Interviewer: A histidine on one of the target's helices sits among several side chains of our nanobody binder. The target is dynein light chain from Spirotrichea, possibly a single domain of it.

Target sequence: MSSSDEEVKEIPLPKNRIRFSDMPKHFQDKAIRLIESASQKHKLDKDLATDIKLTLDKDPILADECGGWHVIVGKSFASAITYQTKAVLFFDLLEGTNKTFLIFKTQ

Starting nanobody: QVQLQESGGGLVQSGGSLRLSCAASRNISRFYLMGWYRQAPGNQRELVASILSSGSTDYVDSVKGRFTISRDIAENTVYLQMNSLNPEDTAVYYCKGFLRKGDTTEGYWGKGTQVTVSS

Folding the sequences together gives this model.
Amino acid sequence: MSSSDEEVKEIPLPKNRIRFSDMPKHFQDKAIRLIESASQKHKLDKDLATDIKLTLDKDPILADECGGWHVIVGKSFASAITYQTKAVLFFDLLEGTNKTFLIFKTQ
Amino acid sequence: QVQLQESGGGLVQSGGSLRLSCAASRNISRFYLMGWYRQAPGNQRELVASILSSGSTDYVDSVKGRFTISRDIAENTVYLQMNSLNPEDTAVYYCKGFLRKGDTTEGYWGKGTQVTVSS
């Protein structure tokens, strides 16, 4: 059974528009790829938000010891939140149904 | 089991340079991401630089142009070259790696190495 000896290939970043983010770029891109993948599996926003949260909370790059991610999905919403620094991403996914996502962590 | 060991820390004067090394006990070519983090007293541990398996690098703004992350796959080692150091760079520096094993991904921290920059 052969496997590639080459480095792990990066998945292309889906089209997106950042509204606000303070996440490091490699982490931001990882989150966007995970969110796009979940978006292909779910039609209801409730199920999508749940899957995103569970996926982010188990990802060893994006998870930490202190708390979990919070996830909001929709087409139009406003928020006023206090969040952990370097752990907020607010963006539009410009593929599929053009949904908007807010993910963040609190202490 | 993967073990990460940092070295190269120490005391250096402002404007000086240090090279940190993070030696892994096993092949690093399979790490999805490896990174350097730092923690100054009273602060949260923060990412400083990261390198993907593809070789893509990223840096926080405060170190761009001064720090370079690199790796030597044959030596199973990741490096952080730190130039033009200033006292705000004083911290314990940690190496972290993320290794995929089958259907799971595991993160591994080193023990840390102290970097102190005097004025």
């Amino acid at each position: 059974m052969s496997s590639s000896d080459e480095e792990v290939k990066e998945i292309p970043l889906p089209k997106n528009r950042i509204r606000f983010s303070d996440m490091p770029k490699h982490f931001q891109d990882k989150a966007i790829r995970l969110i796009e993948s979940a978006s292909q599996k779910h039609k209801l926003d409730k199920d999508l938000a749940t899957d995103i949260k569970l996926t982010l909370d188990k990802d060893p790059i994006l998870a930490d010891e202190c708390g979990g991610w919070h996830v909001i999905v929709g087409k139009s919403f406003a928020s006023a939140i206090t969040y952990q620094t370097k752990a907020v991403l607010f963006f539009d996914l410009l593929e599929g149904t053009n949904k908007t996502f807010l993910i963040f962590k609190t202490q | 089991q993967v073990q990460l060991q940092e070295s190269g820390g120490g005391l250096v004067q402002s404007g000086g340079s240090l090279r940190l090394s993070c030696a892994a006990s096993r092949n690093i070519s399979r790490f999805y991401l490896m990174g350097w983090y730092r923690q100054a007293p009273g602060n949260q541990r923060e990412l400083v630089a990261s390198i993907l398996s593809s070789g893509s690098t990223d840096y926080v703004d405060s170190v761009k142009g001064r720090f370079t992350i690199s790796r030597d796959i044959a030596e199973n080692t990741v490096y952080l070259q730190m130039n033009s150091l200033n006292p705000e760079d004083t911290a314990v520096y940690y190496c972290k790696g993320f290794l995929r094993k089958g259907d799971t991904t595991e993160g591994y921290w080193g023990k840390g190495t102290q970097v102190t920059v005097s004025s």

Numbering runs sequentially along each chain, with no antibody scheme. What surrounds that histidine?

Designer: It is target His26. Binder Ser50 and Ser56 hydrogen-bond to it, while binder Leu33, Leu52 and Asp58 rest against it. Every structure and binding outcome here is computed, and none is an experimental measurement.

Interviewer: Binder Thr57 grazes target His26, and binder Arg100 grazes target Val8. How would T57S/R100G change engagement?

Designer: It weakens predicted engagement, leaving no reliable pose. Glycine may loosen CDR3, but the two replacements cannot be judged separately.

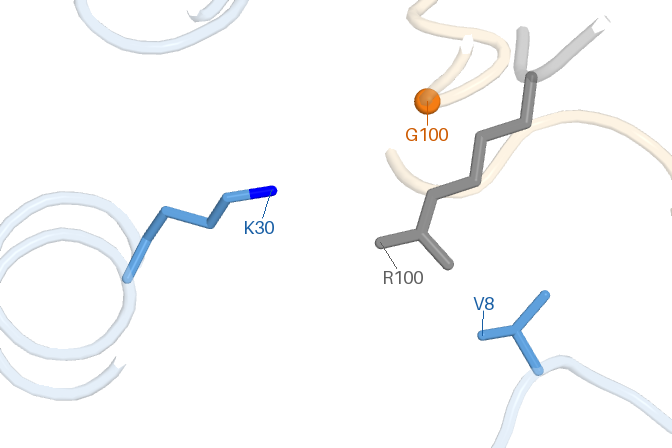
R100G on the earlier pose near target Val8 and Lys30, with the old side chain gray, the new residue orange and the target blue. Dashes in these pictures mark polar contacts in a single prediction; the text counts only contacts that most of the models share.

Interviewer: Binder Leu52, in CDR2, lies against target His26, and binder Phe98, in CDR3, against target Pro60 and Ile61. Does binding rise after L52H/F98Y?

Designer: No, it is predicted to fall, and the placement becomes uncertain. Both replacements add polarity at packed positions, and either could be responsible.

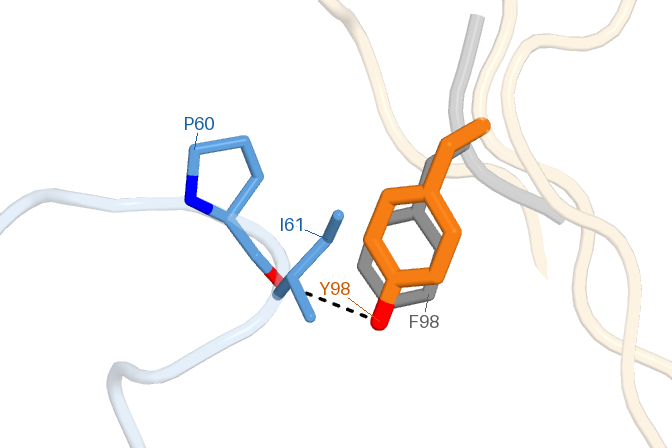
F98Y beside target Pro60 and Ile61.

Interviewer: How would binding shift with S56Y, at a serine that hydrogen-bonds to target His26?

Designer: It would likely weaken. No dependable pose emerges. Tyrosine keeps a hydroxyl but holds it much farther out, probably too far for the same bond.

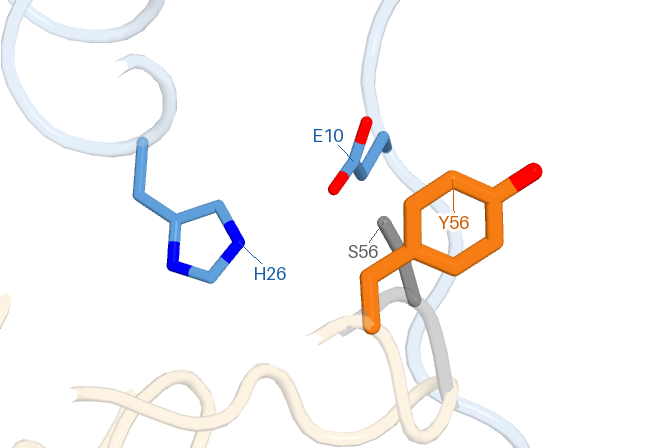
S56Y near target Glu10 and His26.

Interviewer: L52H/S56M replaces both the leucine and that serine next to target His26. What happens to engagement?

Designer: It weakens in the prediction, with no settled arrangement. Methionine cannot supply serine's hydrogen bond, and histidine may pack less well than leucine.

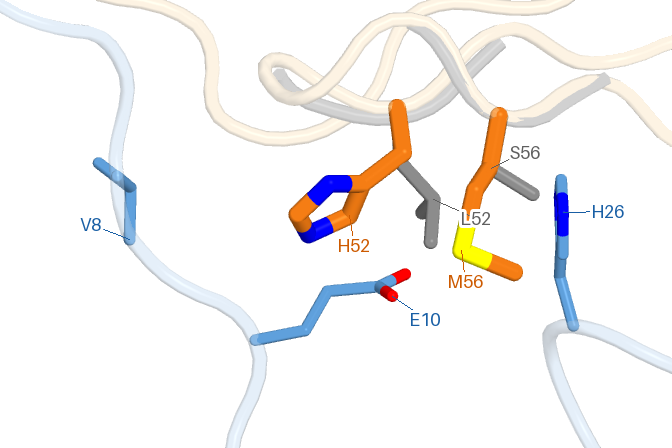
L52H/S56M on the earlier pose, with target Val8, Glu10 and His26.

Interviewer: Binder Tyr32, in CDR1, meets target Lys30 and Ile61, while binder Phe98 covers target Pro60 and Ile61. Does Y32K/F98K raise binding?

Designer: No, computed binding falls, and the binder's position is unclear. Trading both rings for positive charges probably suits neither the nonpolar patch nor the target's nearby lysine.

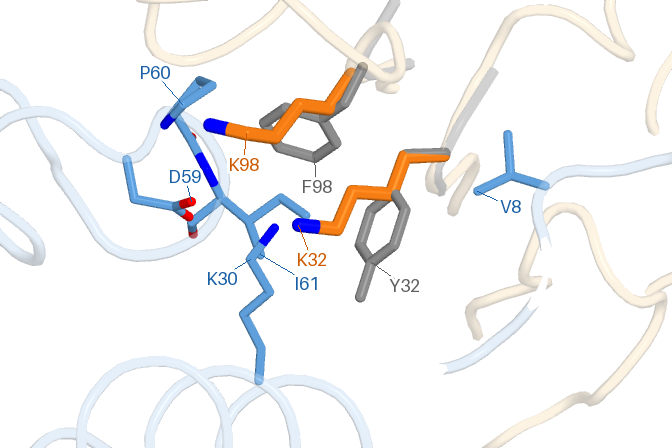
Y32K/F98K on the earlier pose, with target Lys30, Pro60 and Ile61.

Interviewer: Y32K/S53V pairs that tyrosine replacement with one at a CDR2 serine touching target Val8. How would binding shift?

Designer: It would probably weaken, again without a trustworthy pose. Y32K is common to both lysine mutants, which makes it a suspect, though S53V may contribute.

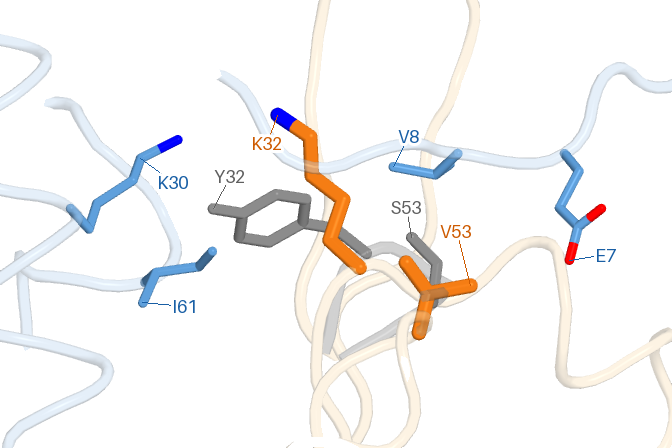
Y32K/S53V near target Val8, Lys30 and Ile61.

Interviewer: Binder Lys96, at the base of CDR3, just brushes target Pro60. How would K96F affect engagement?

Designer: Modelled engagement weakens, and no clear pose forms. So faint a contact explains little, although the lost charge might matter near the target's acidic residues.

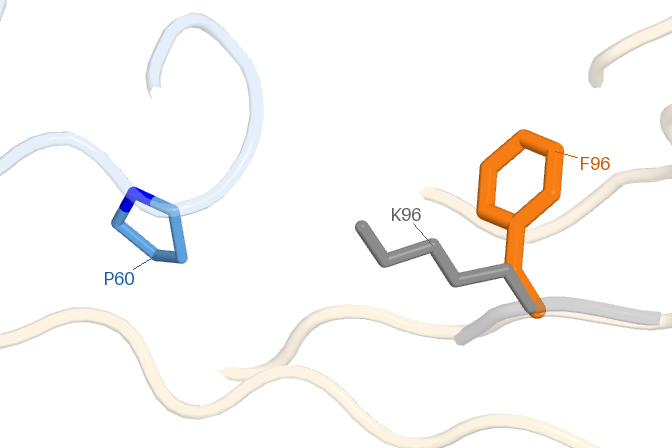
K96F on the earlier pose beside target Pro60.

Interviewer: Binder Ser29, in CDR1, has no lasting contact, and binder Phe98 sits on target Pro60 and Ile61. Does binding rise after S29L/F98Y?

Designer: Yes, it is predicted to rise, and this becomes the working design. Binder Leu29 reaches target Glu7, plausibly using the carbon portion of that residue, while binder Tyr98 keeps the ring's contacts. Neither earns sole credit, but F98Y is evidently tolerated, which turns suspicion toward L52H in their earlier pairing.

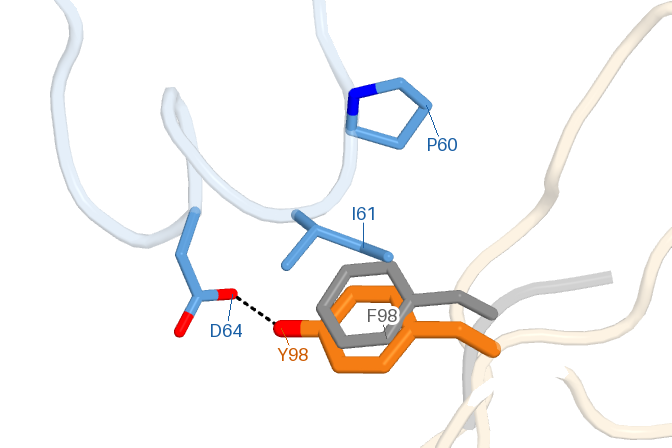
F98Y with target Pro60, Ile61 and Asp64.

Interviewer: Neither binder Ile28 in CDR1 nor binder Leu99 in CDR3 touches the target consistently. How would binding shift with I28V/L99E?

Designer: It would likely weaken relative to the working design. The pose becomes doubtful, and the contacts offer no explanation.

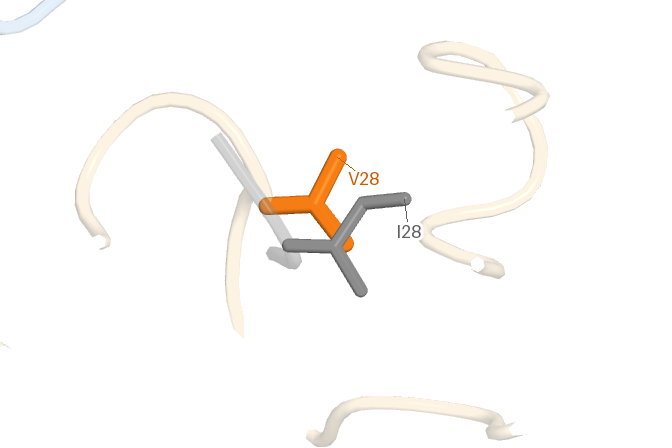
I28V, with no target residue close enough to draw.

Interviewer: And how would I28V alone, at that noncontacting isoleucine, change engagement?

Designer: It too weakens predicted engagement and leaves the pose unresolved. Isoleucine may support the shape of CDR1. The preceding loss therefore need not come from L99E.

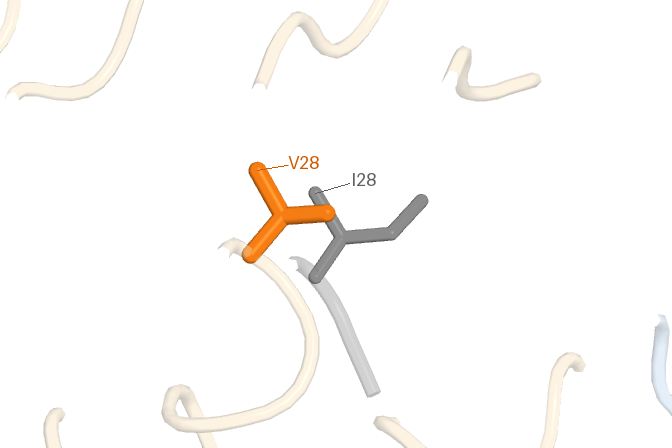
I28V, with no target residue in the immediate vicinity.

Interviewer: Binder Thr57 skims target His26, and binder Tyr98 lies over target Pro60 and Ile61. Does T57A/Y98M raise binding?

Designer: No, predicted binding falls sharply, with no credible placement. Flexible methionine may be a poor substitute for a flat ring against proline, though T57A could share the blame.

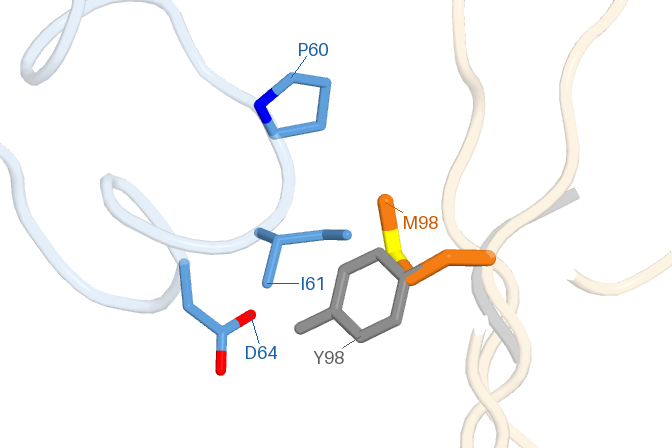
Y98M on the earlier pose, with target Pro60, Ile61 and Asp64.

Interviewer: Binder Leu33, in CDR1, now contacts target His26 and Phe27, while binder Thr104, in CDR3, has no stable partner. How would binding shift with L33A/T104S?

Designer: It would probably weaken greatly. The binder finds no definite position. Alanine may leave a gap beside the target's rings, although its effect is not isolated.

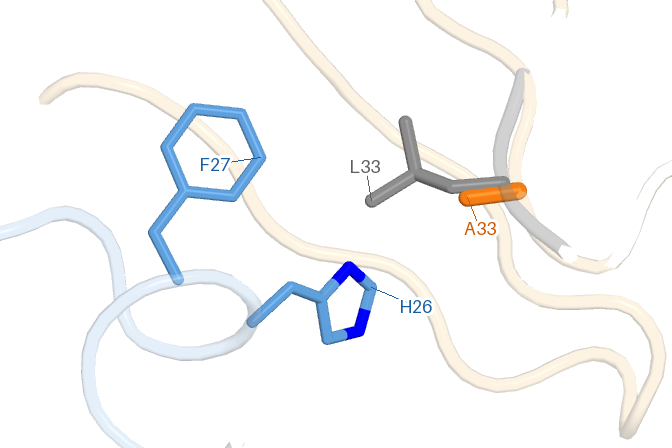
L33A on the earlier pose beside target His26 and Phe27.

Interviewer: How would Y98W, replacing the tyrosine on target Pro60 and Ile61, change engagement?

Designer: It strengthens predicted engagement and joins the working design. Binder Trp98 keeps target Ile61 and contacts target Phe27 in place of Pro60. The larger ring system probably fills this nonpolar space better, and here a single replacement accounts for the gain.

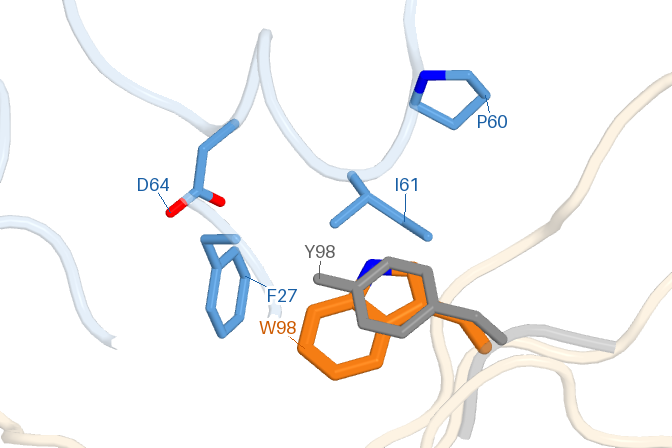
Y98W among target Phe27, Pro60, Ile61 and Asp64.

Interviewer: Binder Leu52 now rests on target Glu10 and His26, and binder Lys96 lightly touches target Asp64. Does binding rise after L52D/K96H?

Designer: No, it drops steeply in the prediction, with no convincing pose. Aspartate could repel target Glu10, while the mostly neutral histidine would give up attraction to target Asp64.

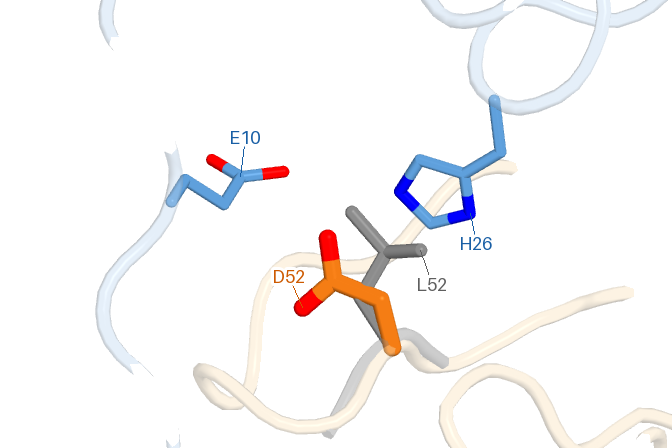
L52D on the earlier pose near target Glu10 and His26.

Interviewer: Binder Arg100 now leans on target Val8, and binder Thr104 grazes target Pro60. How would binding shift with R100Y/T104F?

Designer: It would likely weaken. Neither new ring holds a contact, and a salt bridge between binder framework Arg71 and target Glu7 disappears. Aromatic bulk seems unhelpful when it finds nothing to rest on.

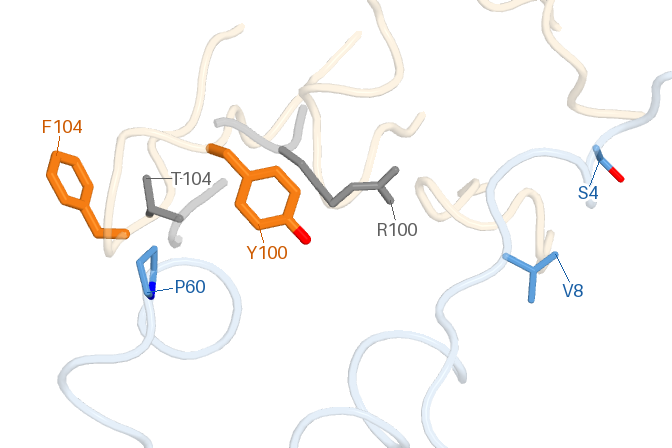
R100Y/T104F with target Ser4, Val8 and Pro60.

Interviewer: Binder Tyr32 contacts target Lys30 and Ile61, and binder Thr57 only brushes target His26. How would Y32N/T57F change engagement?

Designer: It weakens modelled engagement severely. Binder Asn32 loses both partners and merely grazes target Val8, while binder Phe57 still just skims target His26. Losing the tyrosine is the likelier cause, consistent with the Y32K mutants.

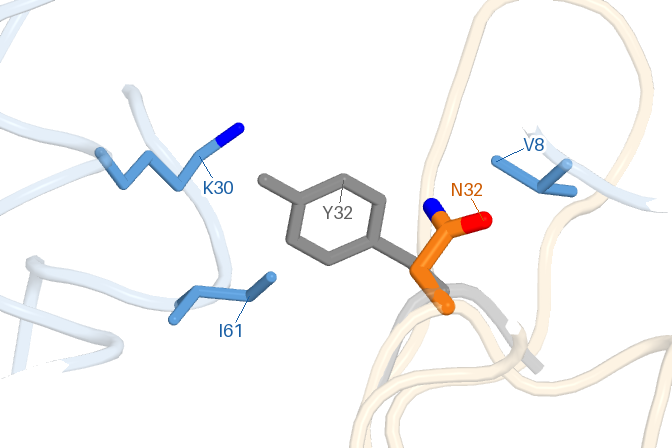
Y32N near target Val8, Lys30 and Ile61.

Interviewer: Binder Leu99 has no regular contact, and binder Thr105, also in CDR3, now only touches target Pro60 and Ile61 lightly. Does L99E/T105Y raise binding?

Designer: Yes, predicted binding rises, and both replacements enter the working design. Binder Tyr105 settles against those two residues, although binder Leu33 loses contact with target His26. Binder Glu99 has no steady partner, so the new ring is the likelier contributor, but neither is tested alone.

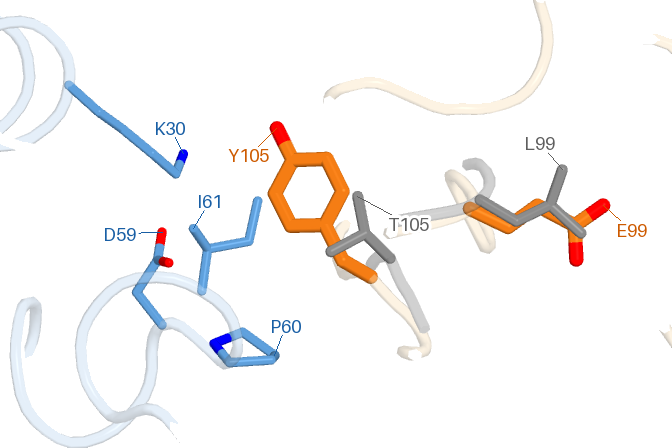
L99E/T105Y with target Lys30, Asp59, Pro60 and Ile61.

Interviewer: How would binding shift with L52H/Y105G, replacing the leucine on target Glu10 and His26 and the tyrosine on target Pro60 and Ile61?

Designer: It would probably weaken a great deal, and no reliable pose remains. Glycine removes the ring entirely, and every mutant carrying L52H fares worse, so both may contribute.

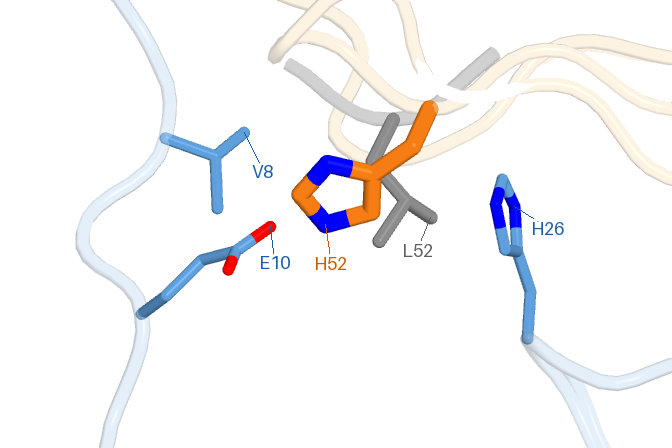
L52H near target Val8, Glu10 and His26.

Interviewer: Which design comes out best overall?

Designer: The one carrying S29L/F98W/L99E/T105Y. Its predicted binding is far better than the starting nanobody's, and its interface is modelled with confidence.

Final sequence: QVQLQESGGGLVQSGGSLRLSCAASRNILRFYLMGWYRQAPGNQRELVASILSSGSTDYVDSVKGRFTISRDIAENTVYLQMNSLNPEDTAVYYCKGWERKGDTYEGYWGKGTQVTVSS

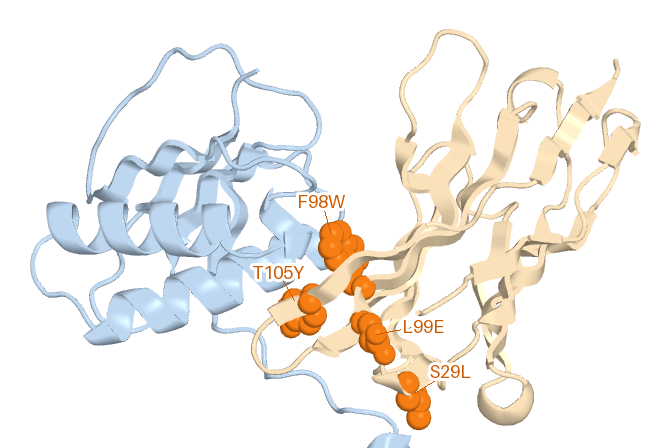
The whole final complex, with the target pale blue, the binder pale orange and side chains that differ from the start as orange spheres.

Interviewer: What does this target want from a binder?

Designer: The predictions favor aromatic rings around target Pro60 and Ile61. In the final model, binder Trp98 and Tyr105 contact both, and binder Tyr32 spans target Lys30 and Ile61. Leucines suit the other packed positions: binder Leu29 along target Asp5, Glu6 and Glu7, binder Leu33 and framework Leu47 against target Phe27, and binder Leu52 against target Glu10 and His26.

Small polar side chains suit the hydrogen-bonding positions. Binder Ser50 and Ser56 bond to target His26, binder Ser54 to target Glu10, and binder Asp58 to the backbone of target Lys25. Positive charges are favored where they meet acids, with binder Arg71 bridging to target Glu7 and binder Lys96 to target Asp64.

The predictions argue against bulk at binder position 56, polar residues at 52, and removing the rings at 32, 98 or 105, though much of that evidence comes from paired replacements. They also favor keeping binder Ile28, where even a conservative replacement away from the target lowers expected binding.